# Designing a minibinder against a bacterial DUF306 domain-containing protein

Target sequence: MKARHRLVALPLAAALLSACSPFTRIEGDANTAGKLDGRWAVRYVAGKEIPKPHPELRFDSAAGTLSGSDGCNRISGRFSFEDGRLKARVASTRMACLNETAASTSAAIHTLLGQGAEVVEVAVGAGRVLLLKNAEAEIRLVPAEHDQ

Starting binder sequence: SIEKERQKQKERIQKLIDEIREKPLDEVFAELLAIILDVKGYGLISEKLADDFLEEHRKAFELYEKHKGSLTEKEKEKFYETLKKLLIALITYA

Backbone model:
């Protein structure tokens, strides 16, 4: 048996990708899917902070389910990863949005879920930020217990 | 007031996010450190979380310092991406 312990000097790019990156793509593989789980508060939409109260989304990767608020309405449904991008089919209540921020939050969430979104976790100790984005929309979330 | 200071620091962070590619990495590292220390000093995030940000900065900076004379453009891009993600996490919690 030949162990490959000749340390080919790893390219610095490979070392940077593995050693110093505080972020992880969540692509639906077994190693990362559970990082999506729990209750998340939406704090930012399109790069701008939104006012409290923050709508919350709950993911359960074992069941493949998503539920919560889009800022205007309760939503629930199933999600999956397609080509490493999060997509979901959700049913929604049909209440009027209270203001423009609620409307833009709802639009961003439905665009991300419908068209598919890249999901990235940035972890700084126990502090976690979930980034969902595509070409049309972006939201940032924190664990709901840190949104008090 | 602490809310006035919070808004000031959020604006400072956002400006760096927007301009990050226009600055040499040495300046970005120095500015990020100064911001984390000010955010900690004003109590805008918990002291534990601020210390976690300082540790992430320290790890990235040590790697950068060790190799900065020989970074490829792709490696420089990776540092910019890492620092931008740290800034995004910081402003999101601030």

All structures and binding effects described here are computed predictions, not measurements.

## Design 1: lysine 4 to glutamate

After this mutation, the binder is predicted to hold the target more tightly than the starting baseline does. Neither side chain makes steady target contact from the binder's first helix, so contacts do not explain the gain. Glu4 is carried forward.

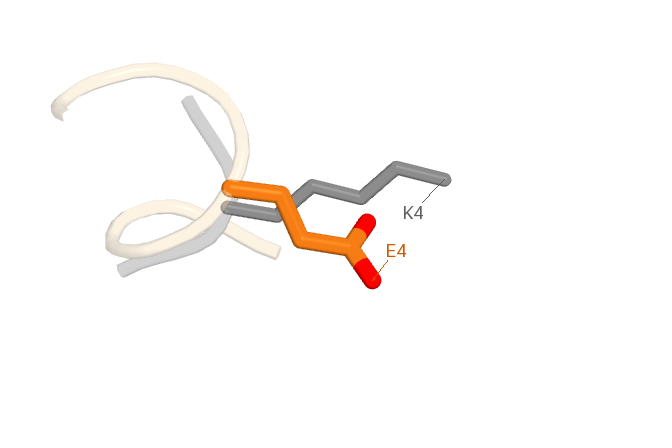
Lysine 4 to glutamate, old side chain gray and new orange, with no target residue (blue in these close-ups) near enough to draw. In every panel, a dashed line is a polar contact in that particular model; the text follows the consensus of the predictions, so the two can differ.

## Design 2: histidine 67 to tryptophan, phenylalanine 79 to isoleucine

Due to these mutations, the modelled interaction is severely undermined. In binder helix 3, His67 only grazes target Leu12, whereas the larger Trp67 packs against Ala9 and Leu12. Position 79 makes no steady target contact either way, and binder Glu75 loses target Ala13. Added contact need not mean a better design. The baseline stays.

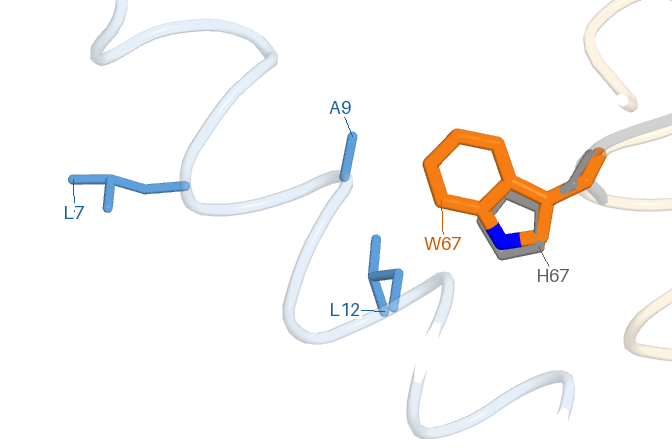
Histidine 67 to tryptophan, with target Leu7, Ala9 and Leu12.

## Design 3: glutamate 56 to asparagine, phenylalanine 79 to valine, threonine 92 to asparagine

Carrying these mutations, the binder is expected to interact far more weakly than the baseline, and cannot be placed reliably on the target. In the baseline, Glu56 rests on target Val124, while Thr92 makes a backbone hydrogen bond to Arg43 and packs against Arg43, Tyr44 and Val129. Asparagine lacks threonine's methyl group and may fit less well, but no single mutation can be blamed. All are dropped.

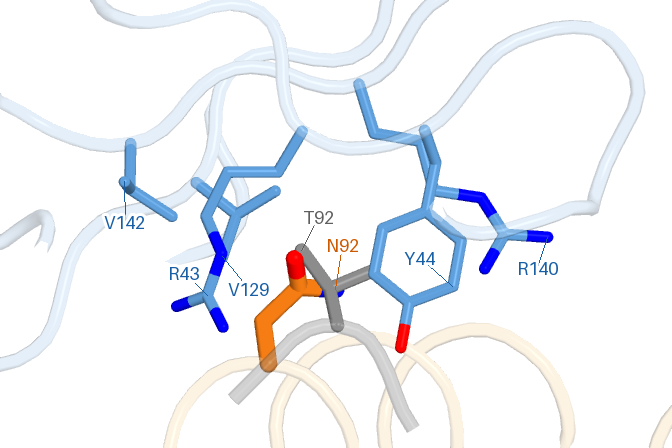
Threonine 92 to asparagine, with target Arg43, Tyr44, Val129, Arg140 and Val142.

## Design 4: histidine 67, glutamate 75 and alanine 89, each to isoleucine

After these mutations, the predicted hold is much looser than the baseline's. Binder Ile67 touches target Ala13, and Ile89 extends alanine's contact with Val122 to Ala123 and Val124. However, Ile75 cannot make glutamate's hydrogen bond to the Ala13 backbone. Binder helix 4 also loses contacts with target Pro22 and Phe23, suggesting that it shifts. The baseline stays.

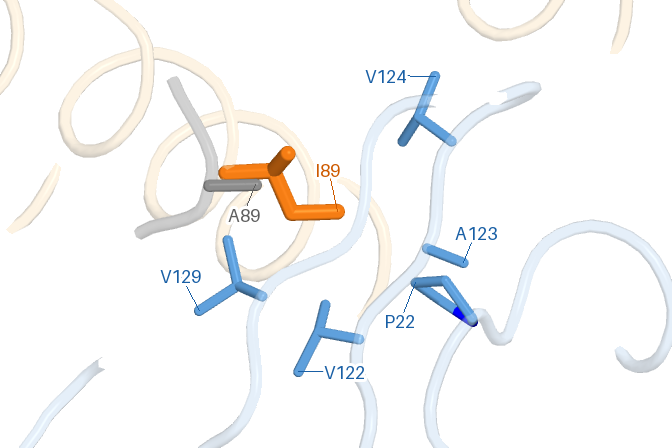
Alanine 89 to isoleucine, with target Pro22, Val122, Ala123, Val124 and Val129.

## Design 5: lysine 10 to arginine, leucine 71 to methionine

Due to this pair, the computed interaction is greatly weakened. Binder Arg10 keeps lysine's salt bridge with target Glu49 but brings its positive charge near Arg43, which may cause repulsion. Loop position 71 stays away from the target, and binder Tyr93 loses packing against His146. Neither mutation is kept.

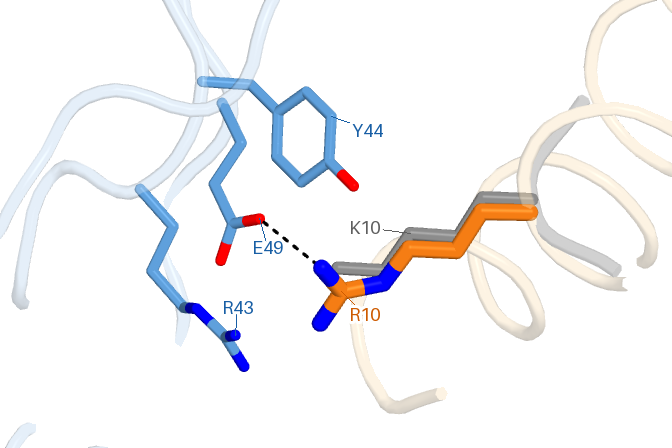
Lysine 10 to arginine, with target Arg43, Tyr44 and Glu49.

## Design 6: isoleucine 91 to lysine

Carrying this mutation, the binder forms a far weaker predicted interaction than the baseline. Ile91, near the end of helix 4, makes a backbone hydrogen bond to target Tyr44, while Lys91 merely brushes Tyr44 and Gly47. Losing that bond is a plausible cause, and it shows that a side-chain change can disturb a backbone contact. The baseline stays.

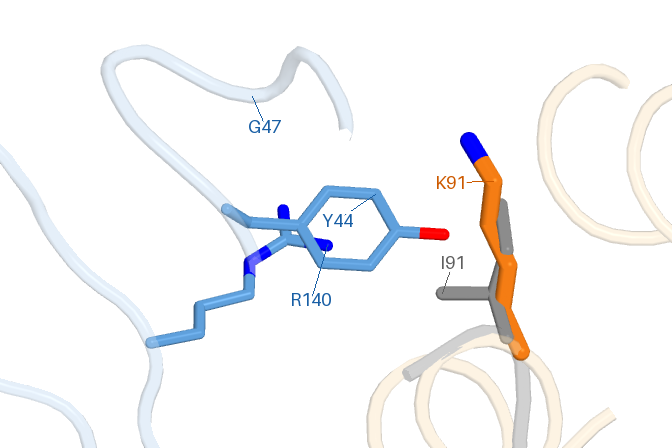
Isoleucine 91 to lysine, with target Tyr44, Gly47 and Arg140.

## Design 7: glutamate 75 to methionine, leucine 86 to glutamine

After these mutations, the binder is expected to hold on much more loosely than the baseline. Met75 gives up glutamate's hydrogen bond and packing at target Ala13. Polar Gln86 abandons leucine's contact with target Pro22, a nonpolar ring, and only skims Val124. New hydrogen bonds to target Arg43, Ala126 and Arg140 apparently do not compensate. Both mutations are dropped.

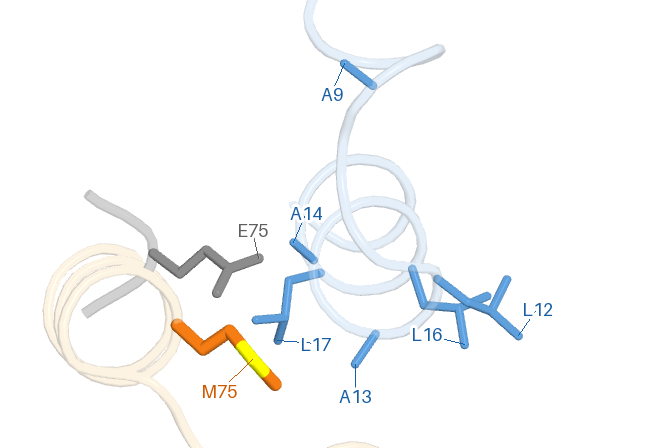
Glutamate 75 to methionine, with target Ala9, Leu12, Ala13, Ala14, Leu16 and Leu17.

## Design 8: leucine 71 to lysine, leucine 86 to isoleucine, tyrosine 93 to phenylalanine

Due to these mutations, the predicted interaction is badly undermined. Binder position 71 remains out of contact, and Ile86 still meets target Pro22. Phe93 keeps tyrosine's packing on target Gly127, Arg128, Val129 and Val142 but, lacking a hydroxyl, loses the hydrogen bonds to His146 and the Arg128 backbone. That may contribute, although contacts with target Phe23 and Leu131 also disappear. The baseline stays.

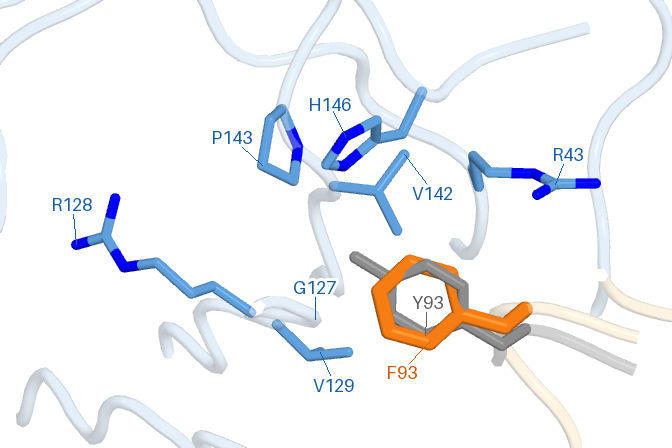
Tyrosine 93 to phenylalanine, with target Arg43, Gly127, Arg128, Val129, Val142, Pro143 and His146.

## Design 9: lysine 85 to tyrosine, isoleucine 91 to lysine

Carrying this pair, the binder forms a stronger modelled interaction than the baseline. Tyr85 keeps lysine's contacts with target Phe23, Val122 and Leu131 and adds Val120; an aromatic ring suits this hydrophobic patch. Binder Lys91 now retains the backbone bond to Tyr44 and packs against it, despite the like charge of nearby target Arg140. Since Lys91 alone fares badly, Tyr85 probably drives the gain or changes how Lys91 sits. Both join the baseline.

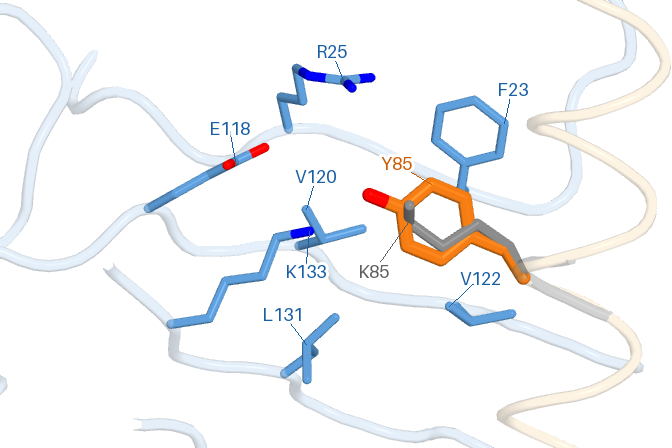
Lysine 85 to tyrosine, with target Phe23, Arg25, Glu118, Val120, Val122, Leu131 and Lys133.

## Design 10: aspartate 52 to glutamate, glutamate 75 to methionine, alanine 89 to arginine

After these mutations, the predicted hold is far looser than the baseline's, with no dependable bound arrangement. In the baseline, Asp52 rests on target Val124 and Gly125, Glu75 hydrogen-bonds to the backbone of Leu12 and Ala13, and Ala89 touches Val122. Methionine cannot replace those bonds, and arginine's charge may be unwelcome beside valine, but their effects cannot be separated. None is kept.

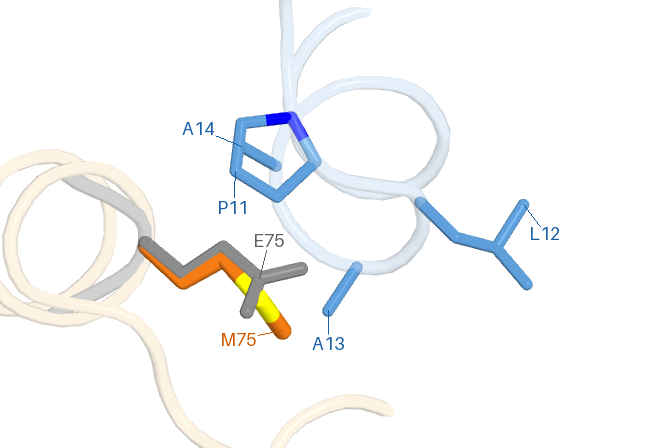
Glutamate 75 to methionine, laid onto the earlier design's pose, with target Pro11, Leu12, Ala13 and Ala14.

## Design 11: leucine 33 to lysine, lysine 78 to phenylalanine, glutamate 81 to lysine

Due to these mutations, the computed interaction is reinforced. Binder position 33 has no steady target contact before or after. Lys78 touches target Leu17 and Ser18, whereas Phe78 packs against Leu17, Ser21 and Phe23, plausibly a better use of this largely nonpolar surface. Binder Lys81 stays on Phe23 but loses glutamate's salt bridge to Arg25. Binder Glu75 trades its hydrogen bond to Ala13 for packing on Leu17, so that bond appears dispensable here. All three mutations join the baseline, with credit unassigned.

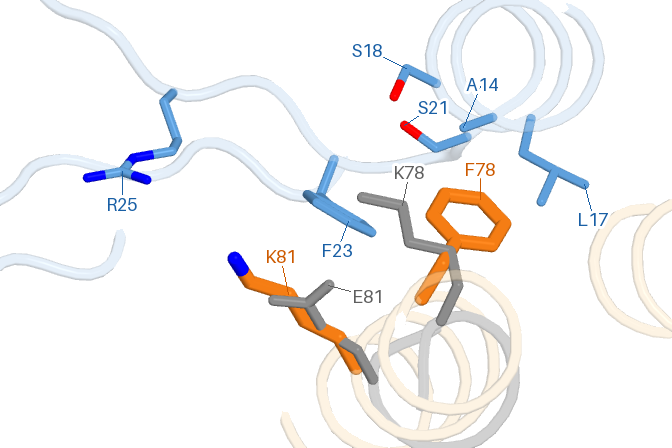
Lysine 78 to phenylalanine and glutamate 81 to lysine, with target Ala14, Leu17, Ser18, Ser21, Phe23 and Arg25.

## Design 12: phenylalanine 53 to leucine, alanine 89 to methionine, tyrosine 93 to leucine

Carrying these mutations, the binder forms a predicted interaction that roughly matches the baseline's. Leu53 preserves contact with target Val124. Leu93 loses tyrosine's hydrogen bonds and touches only target Val129 and Val142. Meanwhile, Met89 reaches beyond Val122 to Ala123, Val124, Gly127, Arg128 and Val129, perhaps compensating by covering surface that tyrosine vacates. The baseline stays.

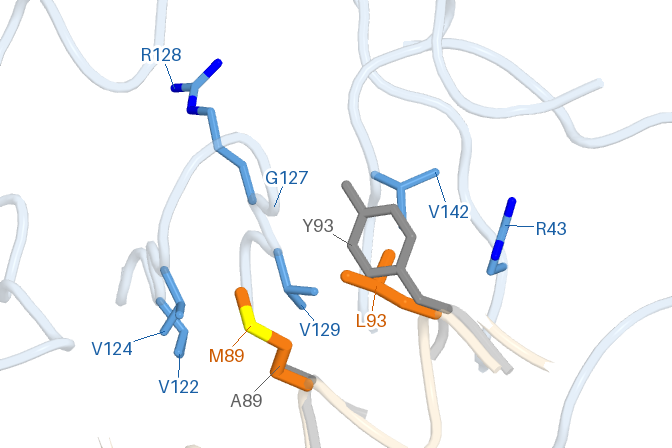
Tyrosine 93 to leucine and alanine 89 to methionine, with target Arg43, Val122, Val124, Gly127, Arg128, Val129 and Val142.

## Design 13: serine 70 to methionine, isoleucine 88 to aspartate

After these mutations, the modelled hold is looser than the baseline's. Binder loop position 70 remains out of contact. Asp88 replaces isoleucine's packing on target Arg140 with a salt bridge, while binder Thr92 and Tyr93 lose packing on Arg43 and His146, respectively. Charge pairing carries a desolvation cost and may not repay the lost packing. Both mutations are dropped.

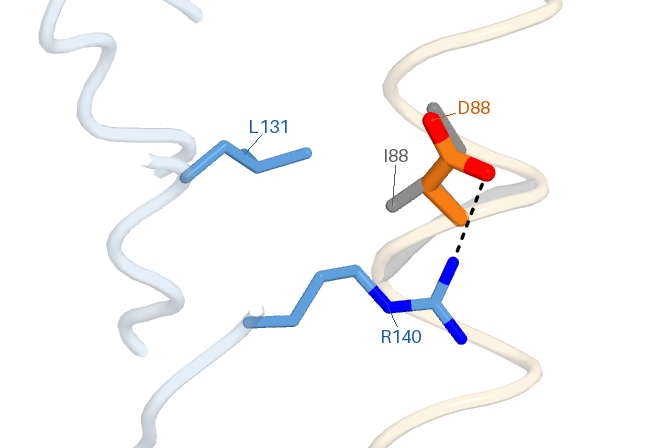
Isoleucine 88 to aspartate, with target Leu131 and Arg140.

## Design 14: phenylalanine 53 to threonine, glutamate 56 to asparagine

Due to this pair, the predicted interaction is undermined. Both original side chains pack on target Val124 from binder helix 3, and their shorter replacements hardly reach it. Binder Leu49 gains contact there, but Ala89 loses target Val122. Poorer coverage of these valines is a plausible explanation. The baseline stays.

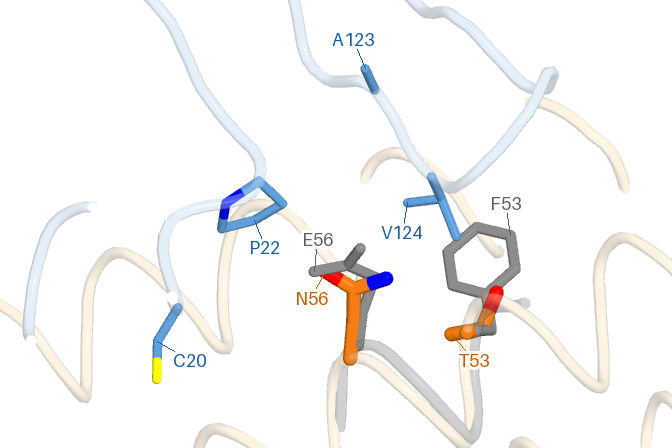
Glutamate 56 to asparagine and phenylalanine 53 to threonine, with target Cys20, Pro22, Ala123 and Val124.

## Design 15: glutamate 75 to histidine, threonine 82 to phenylalanine

Carrying these mutations, the binder is expected to interact more weakly than the baseline. Phe82 adds target Phe23 to threonine's contact with Pro22, while His75 meets Leu12 instead of Leu17. Binder Leu63 and Phe78 also leave Leu17, and uncovering that hydrophobic residue may outweigh the new contacts. Neither mutation is kept.

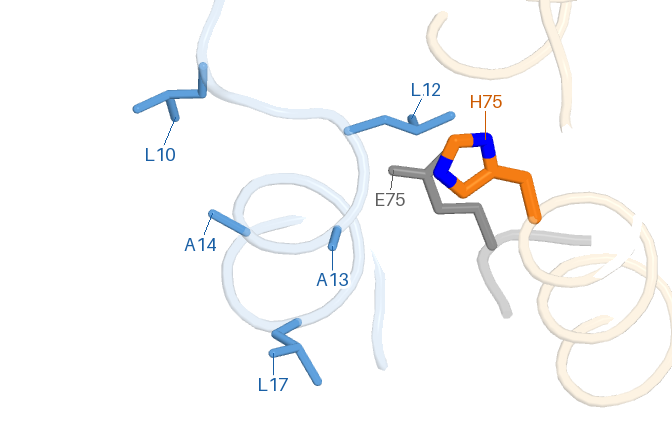
Glutamate 75 to histidine, with target Leu10, Leu12, Ala13, Ala14 and Leu17.

## Design 16: tyrosine 93 to serine

After this mutation, the binder is predicted to hold on more loosely than the baseline. Ser93 makes a backbone hydrogen bond to target Arg43 but loses all of tyrosine's packing and both its hydrogen bonds. Serine is probably too small to cover the surface around target Val129 and Val142. The baseline stays.

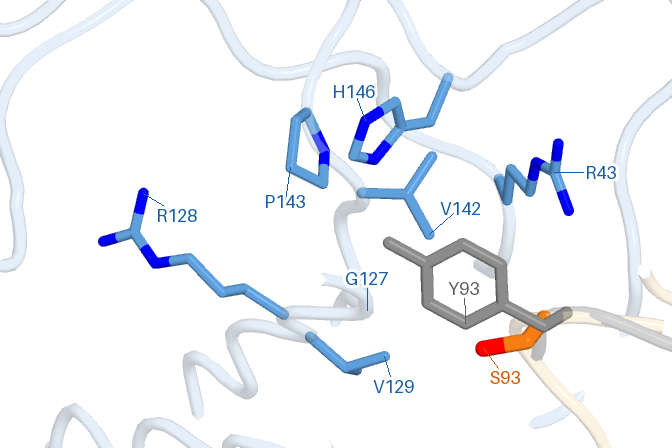
Tyrosine 93 to serine, with target Arg43, Gly127, Arg128, Val129, Val142, Pro143 and His146.

## The resulting binder

Design 11 is the best overall, with a confidently modelled interface and far stronger predicted binding than the start. It carries the new residues Glu4, Lys33, Phe78, Lys81, Tyr85 and Lys91.

Final binder sequence: SIEEERQKQKERIQKLIDEIREKPLDEVFAELKAIILDVKGYGLISEKLADDFLEEHRKAFELYEKHKGSLTEKEKEFFYKTLKYLLIALKTYA

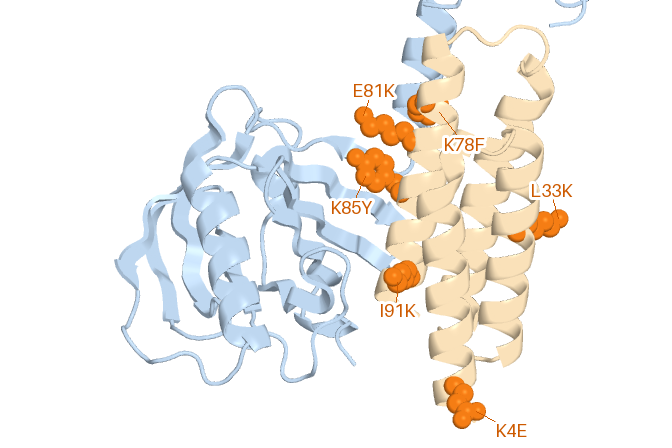
The whole final complex, target pale blue and binder pale orange, with side chains that differ from the start as orange spheres.

## What this target wants from a binder

The predictions favor broad hydrophobic packing, mostly from binder helix 4. Aromatic residues at 78 and 85 cover target Leu17, Phe23, Val120, Val122 and Leu131, although each arrives alongside other mutations. Binder Thr82 and Leu86 cover Pro22, and Ile88 lies against Arg140. From helix 3, side chains long enough to reach target Val124 appear preferable at 53 and 56.

At the binder's tip, the predictions favor Thr92 against target Arg43, and Tyr93 for combined packing and hydrogen bonding. Leucine at 93 is tolerated in a design that also has Met89 and Leu53. Binder Lys10 supplies a salt bridge to target Glu49.

The predictions argue against serine at 93 and against Lys91 without Tyr85. More tentatively, since these mutations come in groups, they discourage arginine at 10 or 89, replacing Glu75, and trading nonpolar packing at 53, 86 or 88 for polar side chains.